# Fitting a minibinder to a dTTP/UTP pyrophosphatase

The surface this binder covers is a patchwork. A short helix, a strand and nearby loops from the start of the target's chain lie alongside a later helix end and a loop rich in charged residues. The target is a dTTP/UTP pyrophosphatase from Gammaproteobacteria, and the 65-residue minibinder meets it with two helices.

Target: MDFILASASPRRAELLCQLGLSFKIHAADIDETLNTHEKALDYVLRMARTKGQVVSEHYPPEAVVIAADTVVCLEQTIMGKPKNQSDSESMLTQLSSQTHNVHTALVVIYQNDLRHCICSSEVTFRALTPLEIERYWQTGEPIDKAGSYAIQGQAARFIQHLTGSYSGVMGLPLYELDQLLKPVLMAAENK

Starting binder: MSEEAKERVERIMGQYKKVLEQIFKQGNEELFEKLKEKAKKQSGNEELFEEYFKKFLEYLKEKYQ

This is the structural model for those sequences.
Amino acid sequence: MDFILASASPRRAELLCQLGLSFKIHAADIDETLNTHEKALDYVLRMARTKGQVVSEHYPPEAVVIAADTVVCLEQTIMGKPKNQSDSESMLTQLSSQTHNVHTALVVIYQNDLRHCICSSEVTFRALTPLEIERYWQTGEPIDKAGSYAIQGQAARFIQHLTGSYSGVMGLPLYELDQLLKPVLMAAENK
Amino acid sequence: MSEEAKERVERIMGQYKKVLEQIFKQGNEELFEKLKEKAKKQSGNEELFEEYFKKFLEYLKEKYQ
Repeated sequence: MDFILASASPRRAELLCQLGLSFKIHAADIDETLNTHEKALDYVLRMARTKGQVVSEHYPPEAVVIAADTVVCLEQTIMGKPKNQSDSESMLTQLSSQTHNVHTALVVIYQNDLRHCICSSEVTFRALTPLEIERYWQTGEPIDKAGSYAIQGQAARFIQHLTGSYSGVMGLPLYELDQLLKPVLMAAENK
Repeated sequence: MSEEAKERVERIMGQYKKVLEQIFKQGNEELFEKLKEKAKKQSGNEELFEEYFKKFLEYLKEKYQ
């Protein structure tokens, strides 16, 4: 079985390694622009589907393509990757003392059949001071992270409560991936 | 100060080493450079990053070439 991870994210690669799979990394550049009035769940699924479909075109149907996309939402506001320090501090100030949603869409493509799910989690931040928000930027961790934080890193001490999937918040929900891969692995065994 | 910069560079590079090694083995030079540049920007000190990265690249070349 040839597994293709349609992402260059170090976090997603590390997570996929935890399943004991050998895989190839093939990231494609796609237009990640949010459509006007697009809902977060529609957006995250569209991104994951597009990433998977674009990459799958480069492989035979027997390859298993795994794609994902993650969004951080406070109410109806989607928080992307910070553009700069000021943007990061604004995001974290808004997330302070709030419960926000993290949605990760997961796509598996095999034999031109696309399976998907959306893993939704709630993350509650304690109150954050301006000083600790500033210091967090200096670590480099917020850069290139939706919502300007990483649950598996130094921001772990900001998180008061998590309801949902830790791997889902990190960007690749391993329980859901295992469930989507079961029928693929059974079919491939052909026996 | 300088020690903090060194620690950040080492931490950021460490987060990327496994995926960069996989991509190096795959021979995808374009993706390798793209991910290296992303890590370099996150490191906060591009000159120091390049210095440390040179050693990592030498390791990869000895191991896979």

All structures and changes in binding here are predictions, not measurements. Each mutant is made from, and compared with, the best design so far, called the working design. Mutations are always in the binder.

## 1. R11F, N28D and L35Q

This mutant comes out ahead in the prediction and becomes the working design. On the first helix, R11 hydrogen-bonded to the backbone of target T139, whereas F11 rests against target E141 and Q154. On the second, Q35 keeps leucine's contact with target A8, and its amide adds a hydrogen bond to that residue's backbone. Loop position 28 makes no lasting contact either way. The gain cannot be assigned to any one mutation.

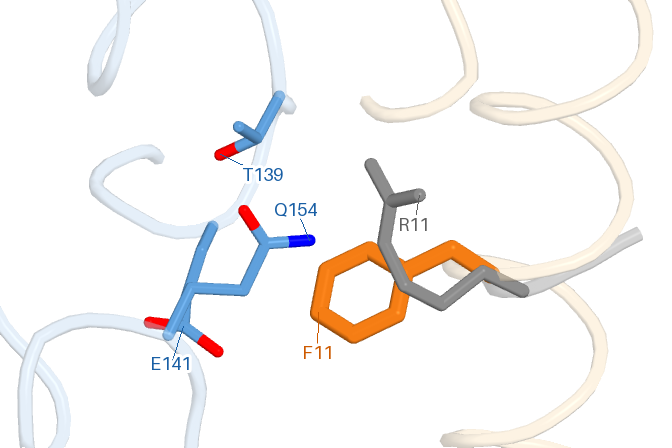
R11F near target T139, E141 and Q154, with the old side chain in gray, the new one in orange and target residues in blue. The close-ups each come from a single predicted structure, whose polar contacts are dashed; the text follows the consensus of the predictions, so the two can differ.

## 2. F11Q

The prediction is about level, so F11 stays. Glutamine hydrogen-bonds to target E141 and Q154, where the ring lay, while binder K34 loses its salt bridge to target D29. An aromatic side chain seems unnecessary here.

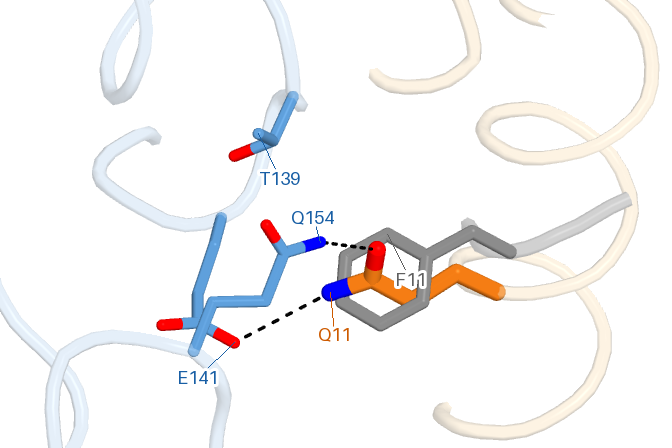
F11Q with target T139, E141 and Q154.

## 3. Q15E

Q15E is computed to be favorable and is carried forward. The glutamine, on the first helix, only grazed target P10, E141 and K145. Glutamate forms a salt bridge with K145, which probably outweighs the cost of sitting near negatively charged E141. Binder Q42 also gains backbone hydrogen bonds to target G140 and I143, though binder Q22 and K34 give up contacts.

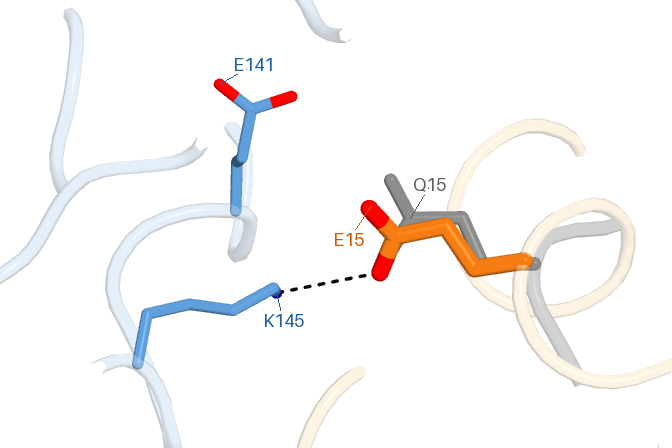
Q15E with target E141 and K145.

## 4. R8Q, E15D and L31F

The trio falls far behind in the prediction and is dropped. Binder R8 hydrogen-bonded to the backbone of target Q138 and lay along Q138, T139 and G140; glutamine reaches only T139. Aspartate, one carbon shorter than glutamate, loses the salt bridge to target K145. On the second helix, F31 sits against target A8 and I25 more closely than leucine did. The lost polar contacts are plausible causes, but their shares are unknown.

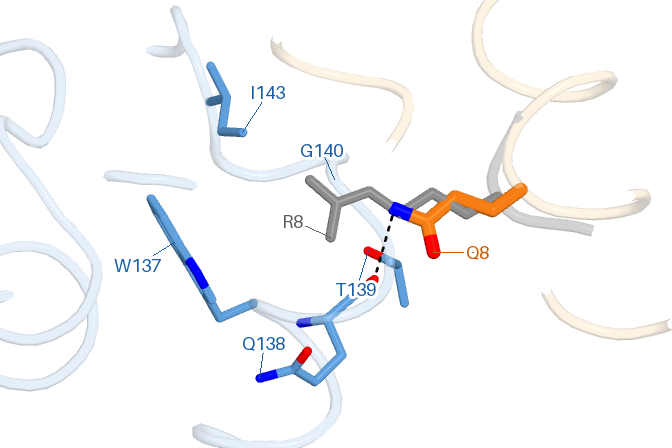
R8Q with target W137, Q138, T139, G140 and I143.

## 5. L31W

This mutation is computed to be unfavorable, and leucine stays. L31 only brushed target A8, I25 and A27. Tryptophan settles against A27, but binder Q35 loses its packing against target A8. The large ring may disturb its neighbors, although binder Q22 and K34 regain contacts, so the cause is uncertain.

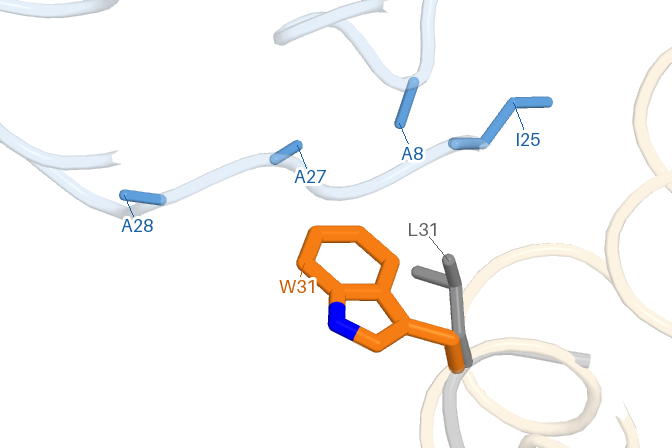
L31W with target A8, I25, A27 and A28.

## 6. Y16I and V19I

The pair comes out behind in the prediction and is set aside. Both positions face target P10 from the first helix. Y16 lay against that proline, which isoleucine scarcely reaches, while I19 extends valine's contacts with target P10 and A13 to A8 and I25. Binder R8 also loses hold of target Q138. Aromatic rings often stack well on proline, making the missing tyrosine a reasonable suspect.

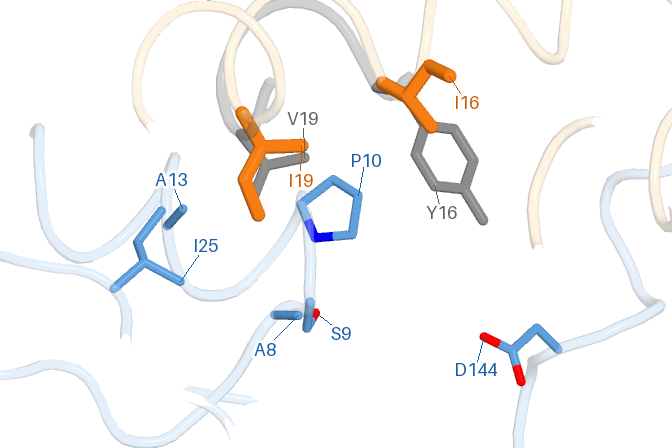
V19I and Y16I with target A8, S9, P10, A13, I25 and D144.

## 7. F11A and V19L

Together these are computed to be favorable, and both join the working design. Alanine gives up the ring's contacts with target E141 and Q154, and binder Q35 draws back from target A8. Leucine, however, spans target A8, P10, A13 and I25, where valine met only P10 and A13. Better coverage of this nonpolar patch may help, though neither mutation is tested alone.

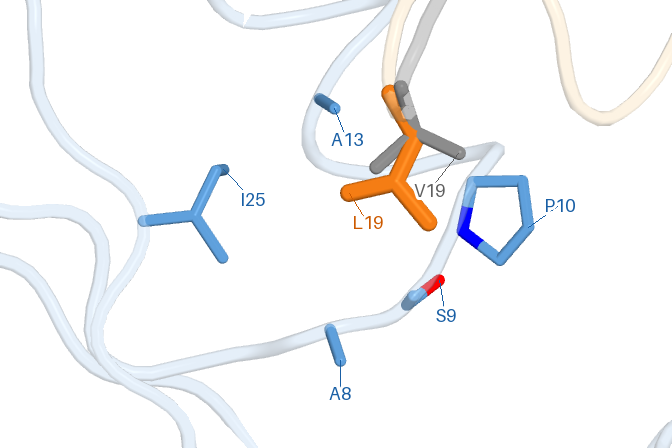
V19L with target A8, S9, P10, A13 and I25.

## 8. R8Q, I23E and Q26W

This mutant is computed to be strongly unfavorable and is discarded. Its position on the target cannot be modelled reliably, so only the old contacts can be described. Binder R8 held target Q138 through G140, binder I23 leaned on target I25, and binder Q26 lay across target K24 and I25, hydrogen-bonding to the I25 backbone. Changing both ends of the interface at once may remove too much support.

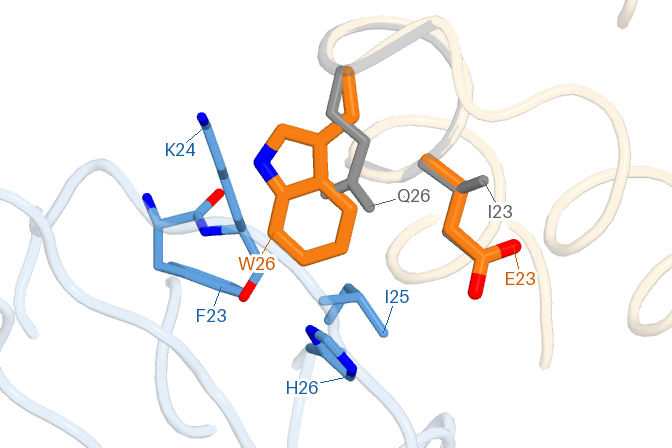
Q26W and I23E with target F23, K24, I25 and H26, the mutant laid onto the earlier design's pose.

## 9. Y16M

Methionine comes out behind in the prediction, so tyrosine remains. The new side chain still touches target P10, though binder R8 loses its packing against target Q138. This mutation isolates position 16, and it suggests that a flexible chain is a poorer partner for the proline than a flat ring.

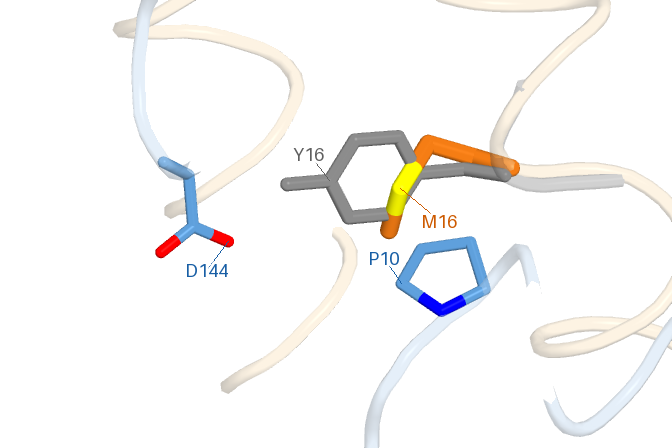
Y16M with target P10 and D144.

## 10. L19F and Q42R

The combination is computed to be unfavorable and is not kept. F19 adds target S9 to leucine's contacts. On the second helix, R42 keeps glutamine's backbone hydrogen bond to target G140, adds one to I143 and reaches D144, but brings positive charge near target K145. Meanwhile, binder K18, Q22 and I23 lose packing against target E14, C17 and I25, respectively. Extra bulk or charge repulsion could be responsible.

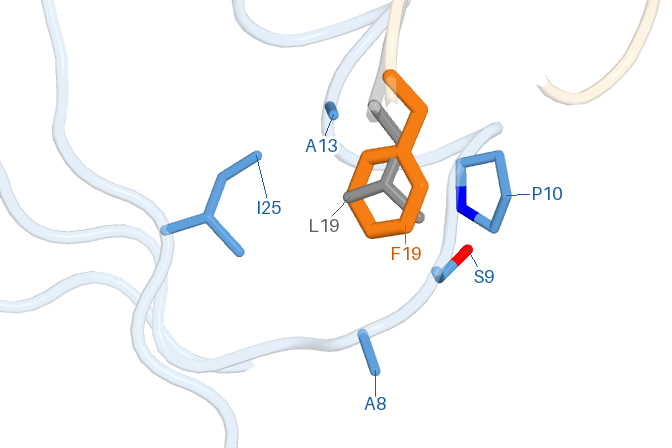
L19F with target A8, S9, P10, A13 and I25.

## 11. Y16R and Q42E

In the prediction this pair comes out behind, leaving the working design unchanged. R16 still meets target P10 and gains a salt bridge to target D144. E42 stays against target I143, but it lacks the amide hydrogens glutamine can donate, loses the bond to the G140 backbone and puts negative charge near D144. The new salt bridge apparently cannot cover the losses.

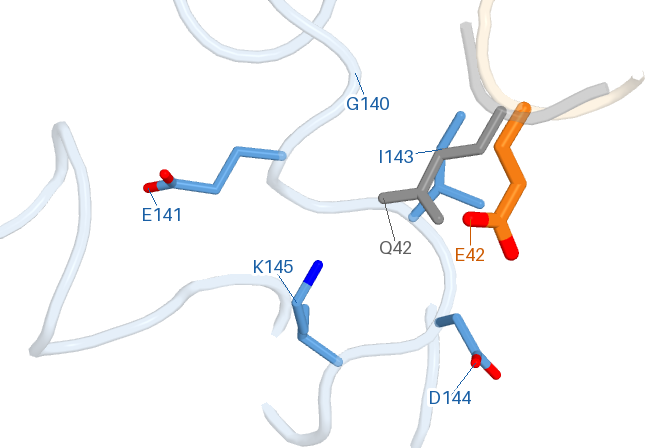
Q42E with target G140, E141, I143, D144 and K145.

## 12. Q26Y

The computed effect is roughly neutral, and Q26 is retained. Tyrosine trades glutamine's contacts with target I25, including the backbone hydrogen bond, for a hydrogen bond to target S22 and contact with target F23. Both residues touch target K24. This edge of the site seems to accept either arrangement.

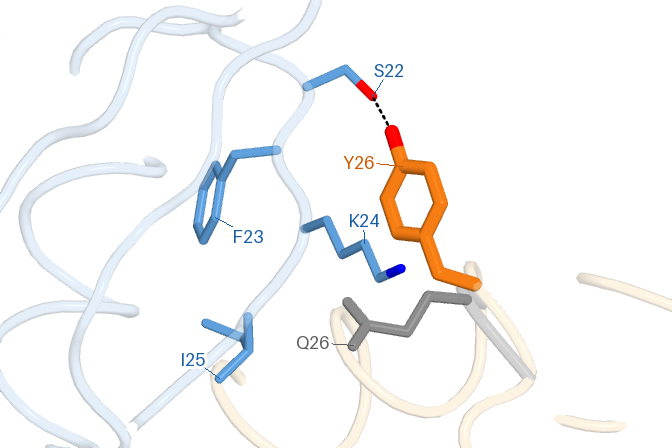
Q26Y with target S22, F23, K24 and I25.

## 13. L19E

The mutant comes out about even in the prediction, so leucine stays. Glutamate keeps target P10 and A13 but lets go of A8 and I25. Elsewhere, binder K34 bridges to target D29 and binder Q35 hydrogen-bonds to the backbone of target A8, perhaps compensating. Position 19 therefore need not be strictly hydrophobic.

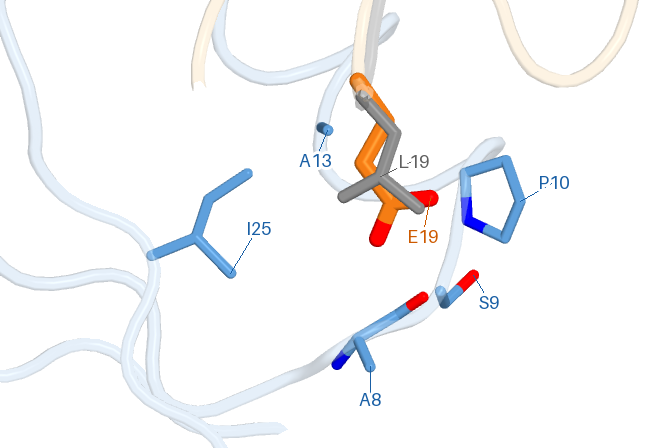
L19E with target A8, S9, P10, A13 and I25.

## 14. Y16L and Q35I

These mutations are computed to be highly unfavorable and are dropped. Leucine hardly reaches target P10, where tyrosine lay, and position 35 only skims target A8 before and after. Binder R8, I12 and Q22 lose packing against target Q138, G140 and C17, respectively. The result fits the other replacements of Y16, though Q35I may contribute.

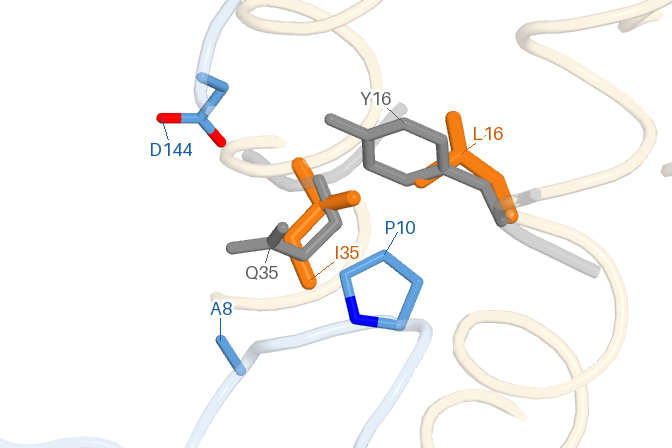
Y16L and Q35I with target A8, P10 and D144.

## 15. K34R

The prediction is essentially unchanged, and lysine is kept. Both side chains are positive and only graze target D29 from the second helix, so the swap probably has little to alter.

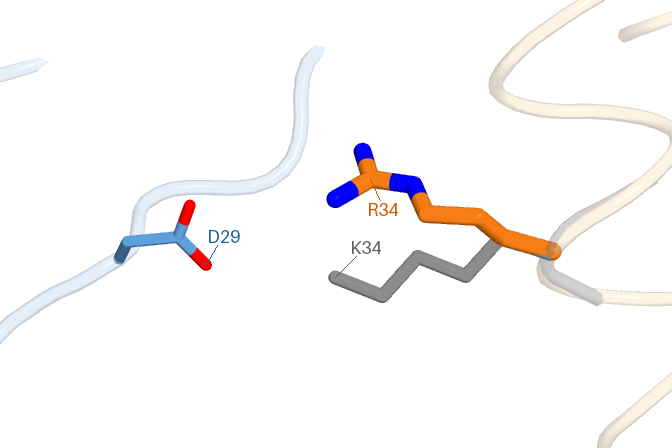
K34R with target D29.

## What this target wants from a binder

The best design is mutant 7, which carries R11A, Q15E, V19L, N28D and L35Q. It comes out far ahead of the start in the prediction, with a confidently modelled interface.

Final binder: MSEEAKERVEAIMGEYKKLLEQIFKQGDEELFEKQKEKAKKQSGNEELFEEYFKKFLEYLKEKYQ

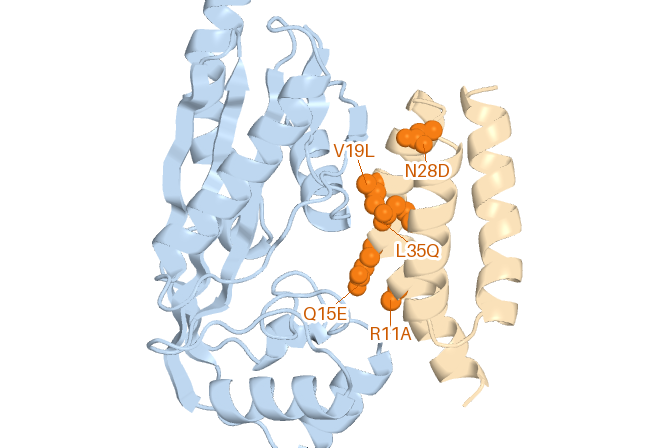
The final complex, with the target in pale blue, the binder in pale orange and side chains that differ from the start as orange spheres.

The predictions most clearly favor glutamate at binder position 15, long enough to reach target K145, and tyrosine at 16, against target P10. Every mutant lacking that tyrosine falls behind, even one with a new salt bridge.

On thinner evidence, they favor keeping R8 and Q42 to hydrogen-bond with the target backbone at Q138 and G140, and nonpolar I23 against target I25. These were changed only alongside other mutations. Leucine at 19 covers target A8, P10, A13 and I25, although glutamate does about as well. Binder K38 adds a salt bridge to target D144 but was never varied. Positions 11, 26 and 34 tolerate the single swaps tried.

The predictions argue against large rings at 31 and, more tentatively, against shortening E15, phenylalanine at 19 or either charge at 42. Added contacts help only if the rest of the interface holds, so judge each new side chain by what its neighbors lose as well.